Side-chain replacements in a minibinder against YhcF

The target is the putative HTH-type transcriptional regulator YhcF, from Bacillales.

Target sequence: MKEETELLPDHFQTDPSRPIYEQFVEQIRARIVSGLIPAGSRLPSVRDLAADRRVNPTTAARTYQELERKKLIVTYRGQGTFVTNSADTIQEARKEMAVEAVRQFKDIAQSLGLTVNEMIQLADQEEA

Starting binder sequence: SPELRRKIARLRDALRRIERAYDIARLLGAGDPGDEDVEELIDNLIRVYNALQNILERVIRALQ

Here is the predicted structure of the unmutated complex.
């Protein structure tokens, strides 16, 4: 049983070709949608996130700004930042993530000069 | 061979992207067990990853 809510894995490895805040947003959103970060949970401050993950405070602030824009977290003045309690919002984020994952699969195929079907056929041929 | 080196770089990038997509898809599946579309996506990611690894190994050996 986890004794505390983890926003990110301890050894979250970032891709240097992408902005760190985008990768944090992607991971935190996935953890909210999956329930690893429960609805209504209190999140660390921007300062605490930055210190814990050893990133620039601007990176942590951008991360929270994007999550707020997506309505996945809410900041209450004087009380802190919390994961939304809206089940509808979380379900919409889940659908968006699924669409994005399929799109990434298509983008990977295109980077190799393949269609999605060709990439799957390639996997079939390698198993044979 | 500059062509083979470019192909290796593209394959490595594709593998990193697949790993990232797999991490996200696995979390989606954990939040909604039994979602057949997510389960199919996870299976495709694993299968394509293994295939690209095999191709990468063959391309690297072609440089030798």
């Amino acid at each position: 049983m986890k004794e505390e809510t983890e926003l990110l894995p301890d050894h979250f490895q970032t891709d240097p070709s992408r902005p760190i805040y985008e990768q944090f947003v992607e991971q935190i959103r996935a953890r909210i949608v999956s329930g690893l970060i429960p609805a209504g949970s209190r999140l660390p401050s921007v300062r605490d996130l930055a210190a814990d993950r050893r990133v620039n405070p601007t990176t942590a602030a951008r991360t929270y700004q994007e999550l707020e824009r997506k309505k996945l977290i809410v900041t209450y003045r004087g009380q802190g930042t919390f994961v939304t309690n809206s089940a509808d919002t979380i379900q919409e984020a889940r659908k968006e993530m699924a669409v994005e994952a399929v799109r990434q699969f298509k983008d990977i195929a295109q980077s190799l000069g393949l269609t999605v079907n060709e990439m799957i056929q390639l996997a079939d041929q390698e198993e044979a | 061979s500059p062509e083979l080196r470019r192909k290796i770089a593209r394959l490595r990038d594709a593998l990193r992207r697949i790993e990232r997509a797999y991490d996200i898809a696995r979390l989606l599946g954990a939040g909604d067990p039994g979602d057949e579309d997510v389960e199919e996506l996870i299976d495709n990611l694993i299968r394509v990853y293994n295939a690209l690894q095999n191709i990468l190994e063959r391309v690297i050996r072609a440089l030798q």

All structures and binding outcomes here are computed predictions, and none has been checked by experiment.

What happens with G31K, which puts lysine in place of a binder glycine that just grazes the target's S34 and R94? The mutant is far less likely to bind, by the model, and the starting design remains the incumbent. No reliable bound arrangement emerges. This spot at the end of the first helix may lack room for a long side chain, or may need a backbone shape that favors glycine.

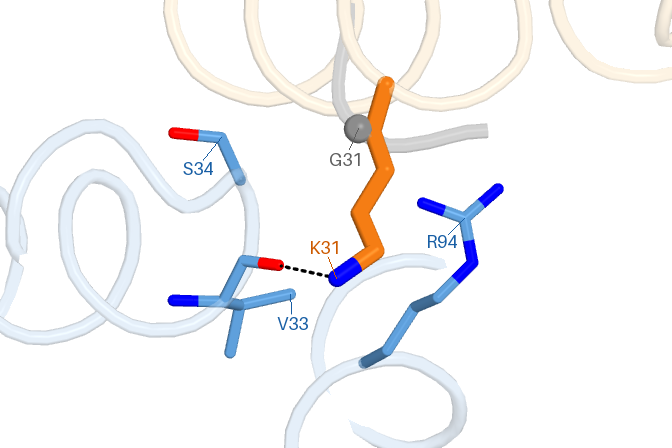
G31K, with the old residue in gray, the new side chain in orange and the target's V33, S34 and R94 in blue. The close-ups each come from a single predicted structure, whose polar contacts are dashed; the discussion ignores those that don't recur across predictions.

The binder's L28, in the first helix, rests against the target's R94, M97 and A98 and makes a backbone hydrogen bond to R94. How does L28I fare? It is predicted to improve binding and becomes the incumbent. Isoleucine keeps the same packing partners without the hydrogen bond, while the binder's R20 gains a salt bridge to the target's D15. A hydrophobic side chain that branches closer to the backbone may fit this patch better.

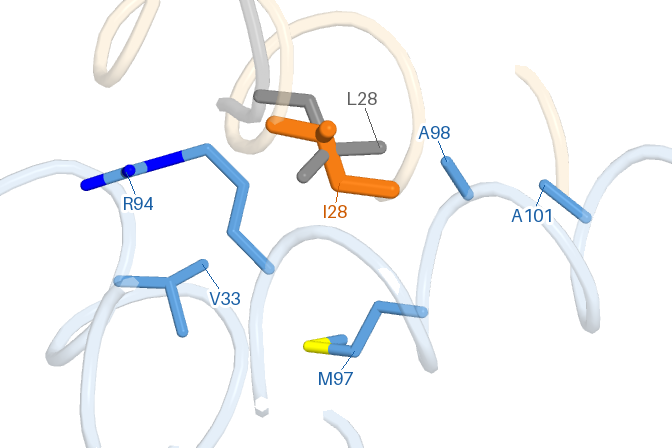
L28I beside the target's V33, R94, M97, A98 and A101.

What does R26V do, at a position in the binder's first helix with no lasting target contact? It is predicted to be tolerated, with no clear gain, so the incumbent keeps R26. Valine does not engage the target either, which probably explains why losing the charge matters little.

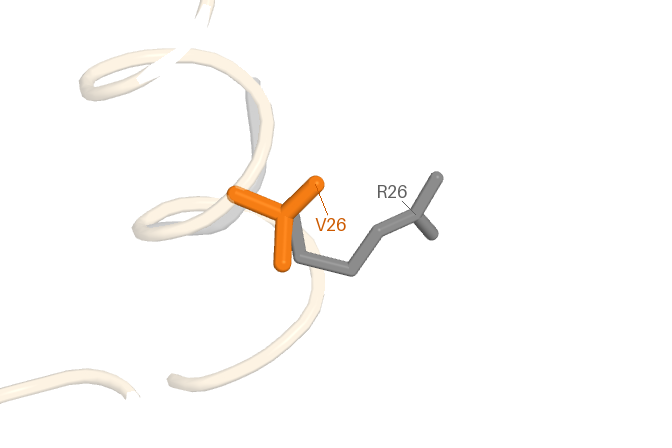
R26V, with no target residue near enough to draw.

In the binder's second helix, L45 lies against the target's F105. What follows from L45Q? The mutant comes out far behind in the prediction and is dropped. Glutamine touches the target's A101 and F105, but the binder's L41 loses both, and its I28 loses the target's A98. New contacts elsewhere, from binder residues I28 and V48, do not compensate. Burying a polar amide in a hydrophobic patch is the likely cost.

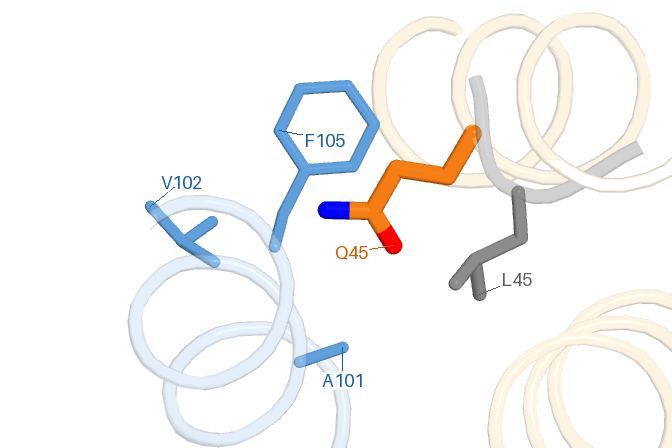
L45Q near the target's A101, V102 and F105, with the old binder superimposed on the new pose.

The neighboring binder residue N44 touches the target's I120. How does N44D compare with the incumbent? It is predicted to be very damaging, so N44 stays. Aspartate sits against the target's F105 and I120, and the salt bridge from binder R20 to target D15 disappears. Since the size hardly changes, the trouble is probably a negative charge pressed against nonpolar side chains.

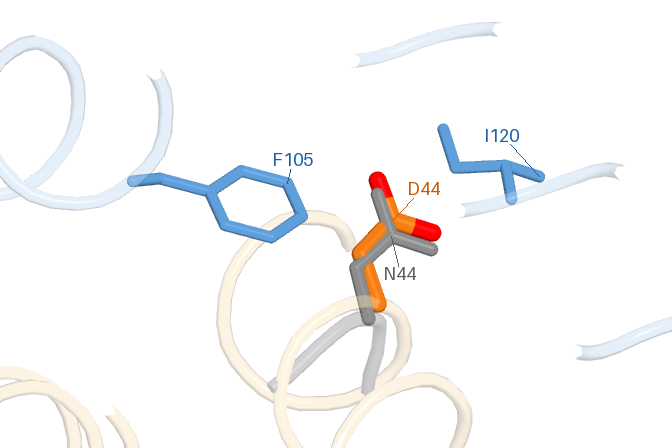
N44D with the target's F105 and I120.

What comes of A14F+R17M, where the binder's first helix meets the target's L112 through A14 and its I108 through R17? The pair is predicted to impair binding severely and is discarded. The model cannot place this binder with confidence. Phenylalanine may be too bulky for the alanine's space, but its effect cannot be separated from the loss of arginine.

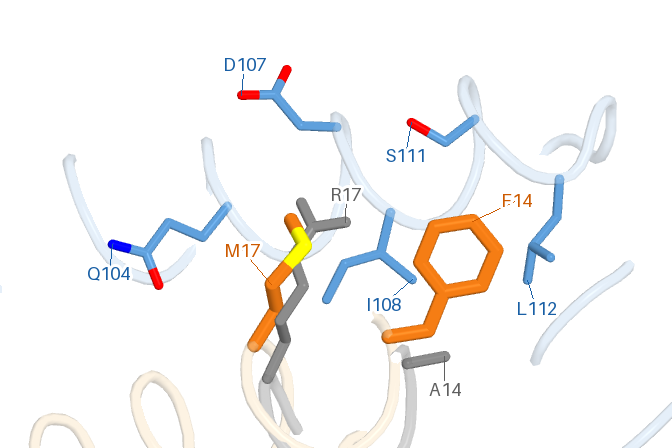
A14F+R17M among the target's Q104, D107, I108, S111 and L112.

Neither A21 nor Y22 in the binder's first helix holds a steady contact with the target. What is the result of A21L+Y22H? The mutant comes out far ahead in the prediction, and both replacements join L28I in the incumbent. L21 reaches the target's A101, Q104 and F105, H22 makes no lasting contact, and the binder's R20 leaves the target's R18. Leucine plausibly fills hydrophobic space that alanine left empty, although neither replacement is tested alone.

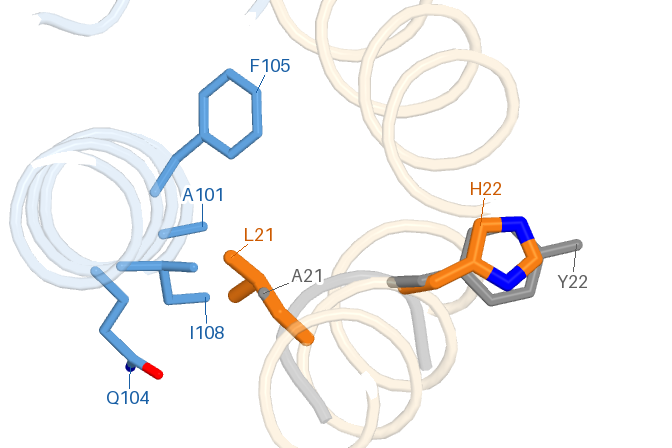
A21L+Y22H with the target's A101, Q104, F105 and I108.

The binder's I28 now leans on the target's M97 and A98. What does I28G bring? The mutant is much less likely to bind, by the model, and I28 is retained. There is no dependable structure of the complex. Glycine removes the side chain and tends to loosen helices, and either effect could be responsible.

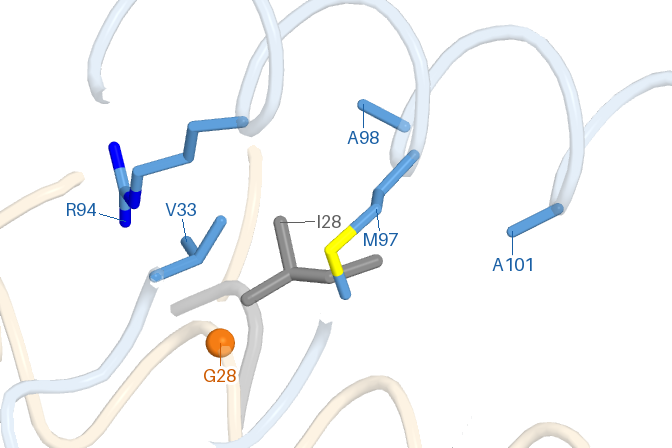
I28G near the target's V33, R94, M97, A98 and A101.

How does E40Q turn out, given that the binder's E40, in the second helix, has no persistent partner on the target? It comes out about level in the prediction, and the incumbent stands. Glutamine finds no partner either, suggesting that this charge contributes little to the interface.

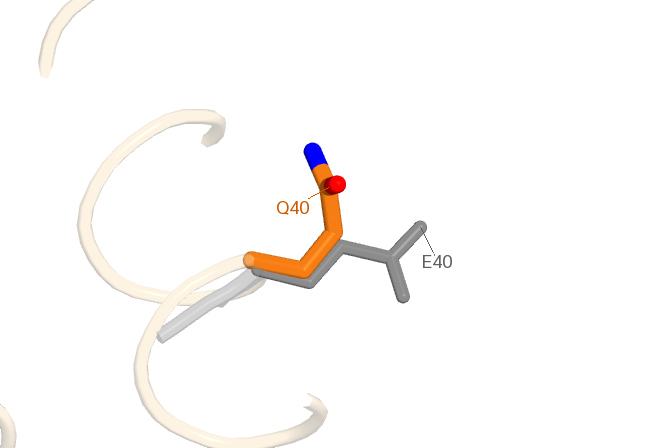
E40Q, with no target residue within drawing distance.

The binder's L27 contacts the target's A30, S34 and L36, and its N44 now contacts the target's F105 and I120. What is the effect of L27Q+N44Q? The pair is predicted to be highly damaging and is not kept. Of those target partners, position 27 holds only A30 and position 44 only I120, though the binder's I28 regains the target's R94. Thinner hydrophobic packing is a reasonable explanation, and either replacement could contribute.

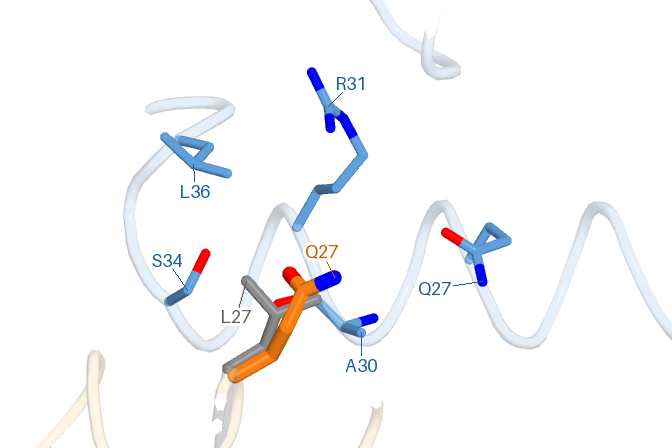
The binder's L27Q beside the target's Q27, A30, R31, S34 and L36.

What about R10Q+A14S, in the first helix, where the binder's R10 skims the target's S111 and L112 and its A14 rests on L112? The pair is predicted to be tolerated, leaving the incumbent in place. Q10 forms a hydrogen bond to the backbone of S111 and lies against L112, which S14 also touches. Serine seems small enough for this spot, but the added contacts bring no evident net benefit.

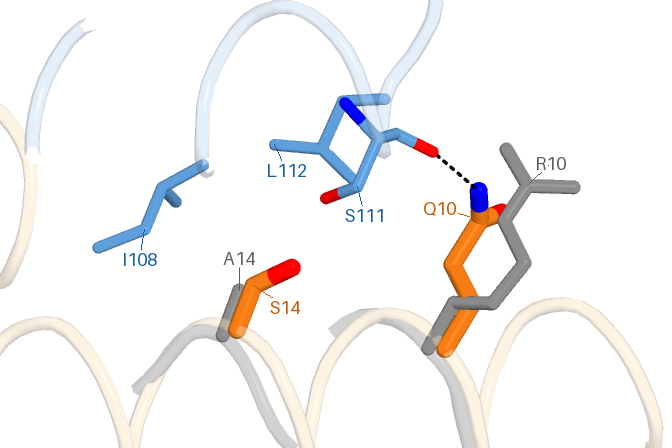
R10Q+A14S with the target's I108, S111 and L112.

The binder's R17 lies along the target's I108. How does R17K do? The mutant is about as likely to bind as the incumbent, by the model, and is not adopted. Lysine keeps the I108 contact, presumably because it offers a similar hydrocarbon stem with a positive tip.

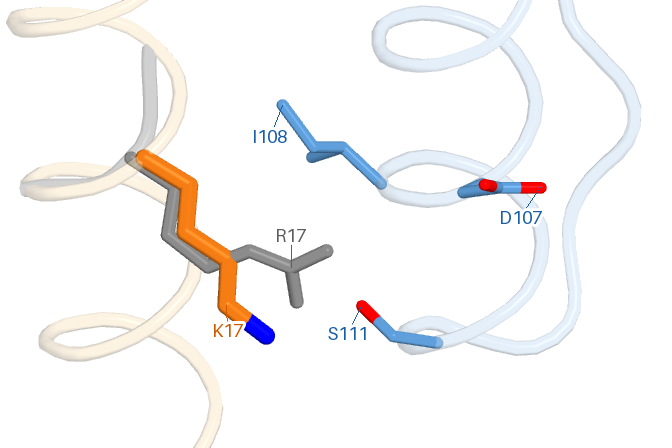
R17K near the target's D107, I108 and S111.

Where does I28A land, with alanine replacing the binder isoleucine that meets the target's M97 and A98? It comes out far behind in the prediction, so isoleucine stays. Alanine only brushes the target's V33, R94 and M97, while the binder's I24 picks up M97. Because alanine suits helices well, missing hydrophobic bulk is the simplest explanation shared by this mutant and I28G.

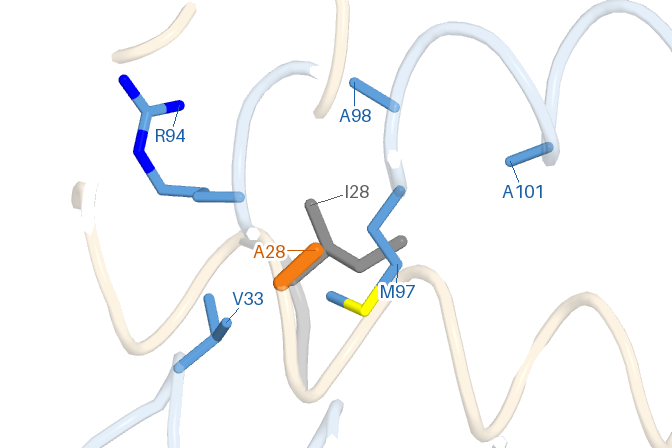
I28A with the target's V33, R94, M97, A98 and A101.

The binder's K7, in the first helix, has no stable target contact, and its N54, in the second, only grazes the target's E126. What does K7A+N54K yield? The pair comes out roughly even in the prediction and is not carried forward. K54 remains at the fringe of E126 and forms no salt bridge, so merely placing an opposite charge nearby appears to be insufficient.

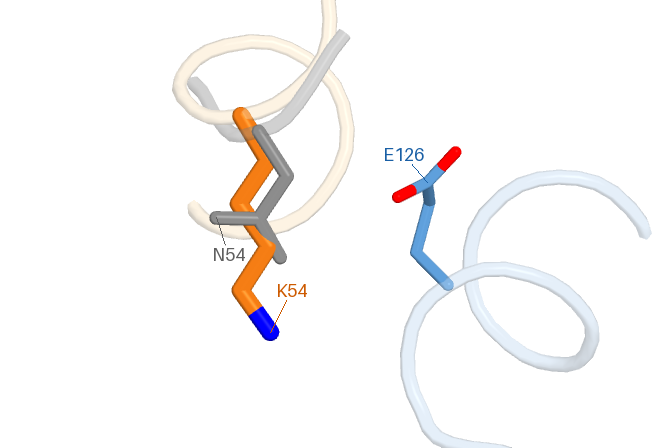
N54K and the target's E126.

What happens with L21M+R58L, when the binder's L21 sits against the target's A101, Q104 and F105 and its R58, in the second helix, forms a salt bridge with the target's E126? The pair is predicted to impair binding greatly, and the incumbent holds. M21 keeps the same partners, but L58 has no steady one. The binder's R20 also trades its bridge to target D15 for contact with target R18, and binder L27 and I28 lose target S34 and A98, respectively. The missing E126 bridge is a plausible cause, though methionine could also shift the fit.

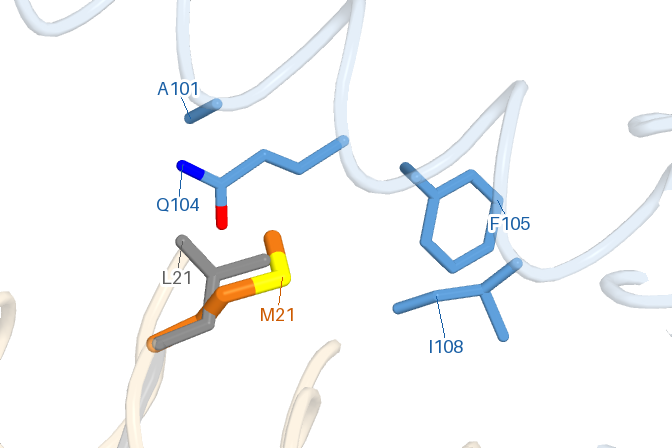
L21M among the target's A101, Q104, F105 and I108.

The binder's L11, in the first helix, makes only glancing contact with the target's L112. How does L11M fare? It is predicted to be tolerated, without displacing the incumbent. Methionine touches L112 just as lightly, so the position probably carries little of the interface.

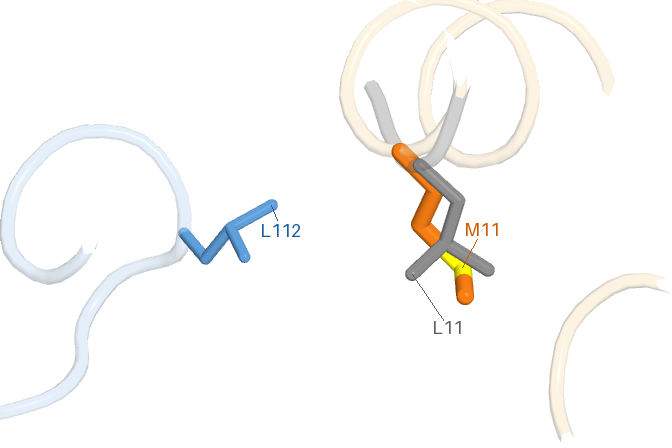
L11M next to the target's L112.

What does R10L do to a binder whose R10 lightly brushes the target's S111 and L112? The mutant comes out about level in the prediction, and R10 is kept. Leucine stays at the margin of both residues, apparently too peripheral for its hydrophobic surface to help.

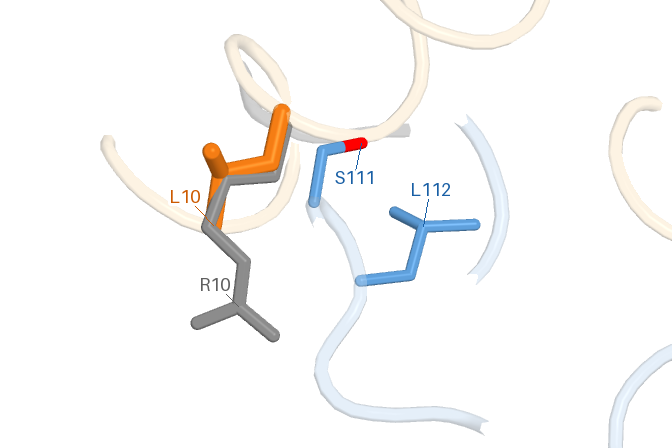
R10L beside the target's S111 and L112.

The best design overall carries A21L+Y22H+L28I and is far more likely to bind than the starting design, by the model, with a confidently predicted interface.

Final binder sequence: SPELRRKIARLRDALRRIERLHDIARLIGAGDPGDEDVEELIDNLIRVYNALQNILERVIRALQ

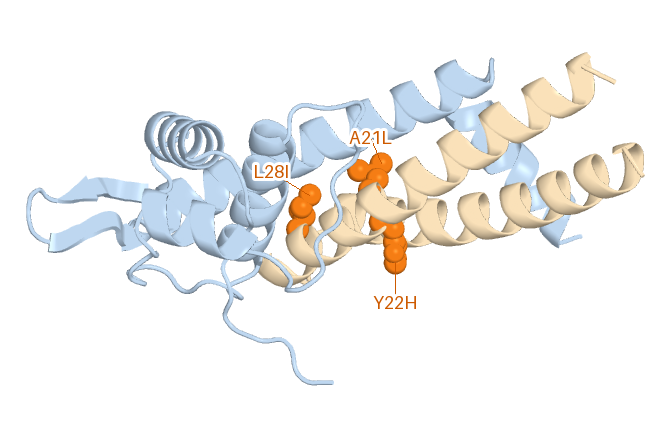
The whole final complex, with the target in pale blue, the binder in pale orange and side chains that differ from the start as orange spheres.

The predictions favor a binder whose two helices cover the target's nonpolar surface with well-sized hydrophobic side chains. At binder position 28, against the target's M97 and A98, isoleucine is preferred to leucine, and alanine and glycine fall far short. Leucine at 21, introduced together with H22, joins the binder's L41, L45 and V48 around the target's F105. Binder I18 and L52 extend the packing to target I108 and L112, binder I24 and L27 cover target A30, and a neutral asparagine at 44 suits target F105 and I120.

Around this core, the favored design pairs opposite charges: binder R20 with target D15, binder D32 and D35 with target R94, binder R47 with target D124 and E127, and binder R58 with target E126. Binder position 14 accepts a small residue, and 17 either arginine or lysine. The replacements tried at 7, 10, 11, 26, 40 and 54 make little predicted difference.

The predictions argue against shrinking binder position 28, or placing glutamine at 45, aspartate at 44 or lysine at 31. They also disfavor A14F+R17M, L27Q+N44Q and L21M+R58L, though the cost of each pair cannot be assigned to one of its members.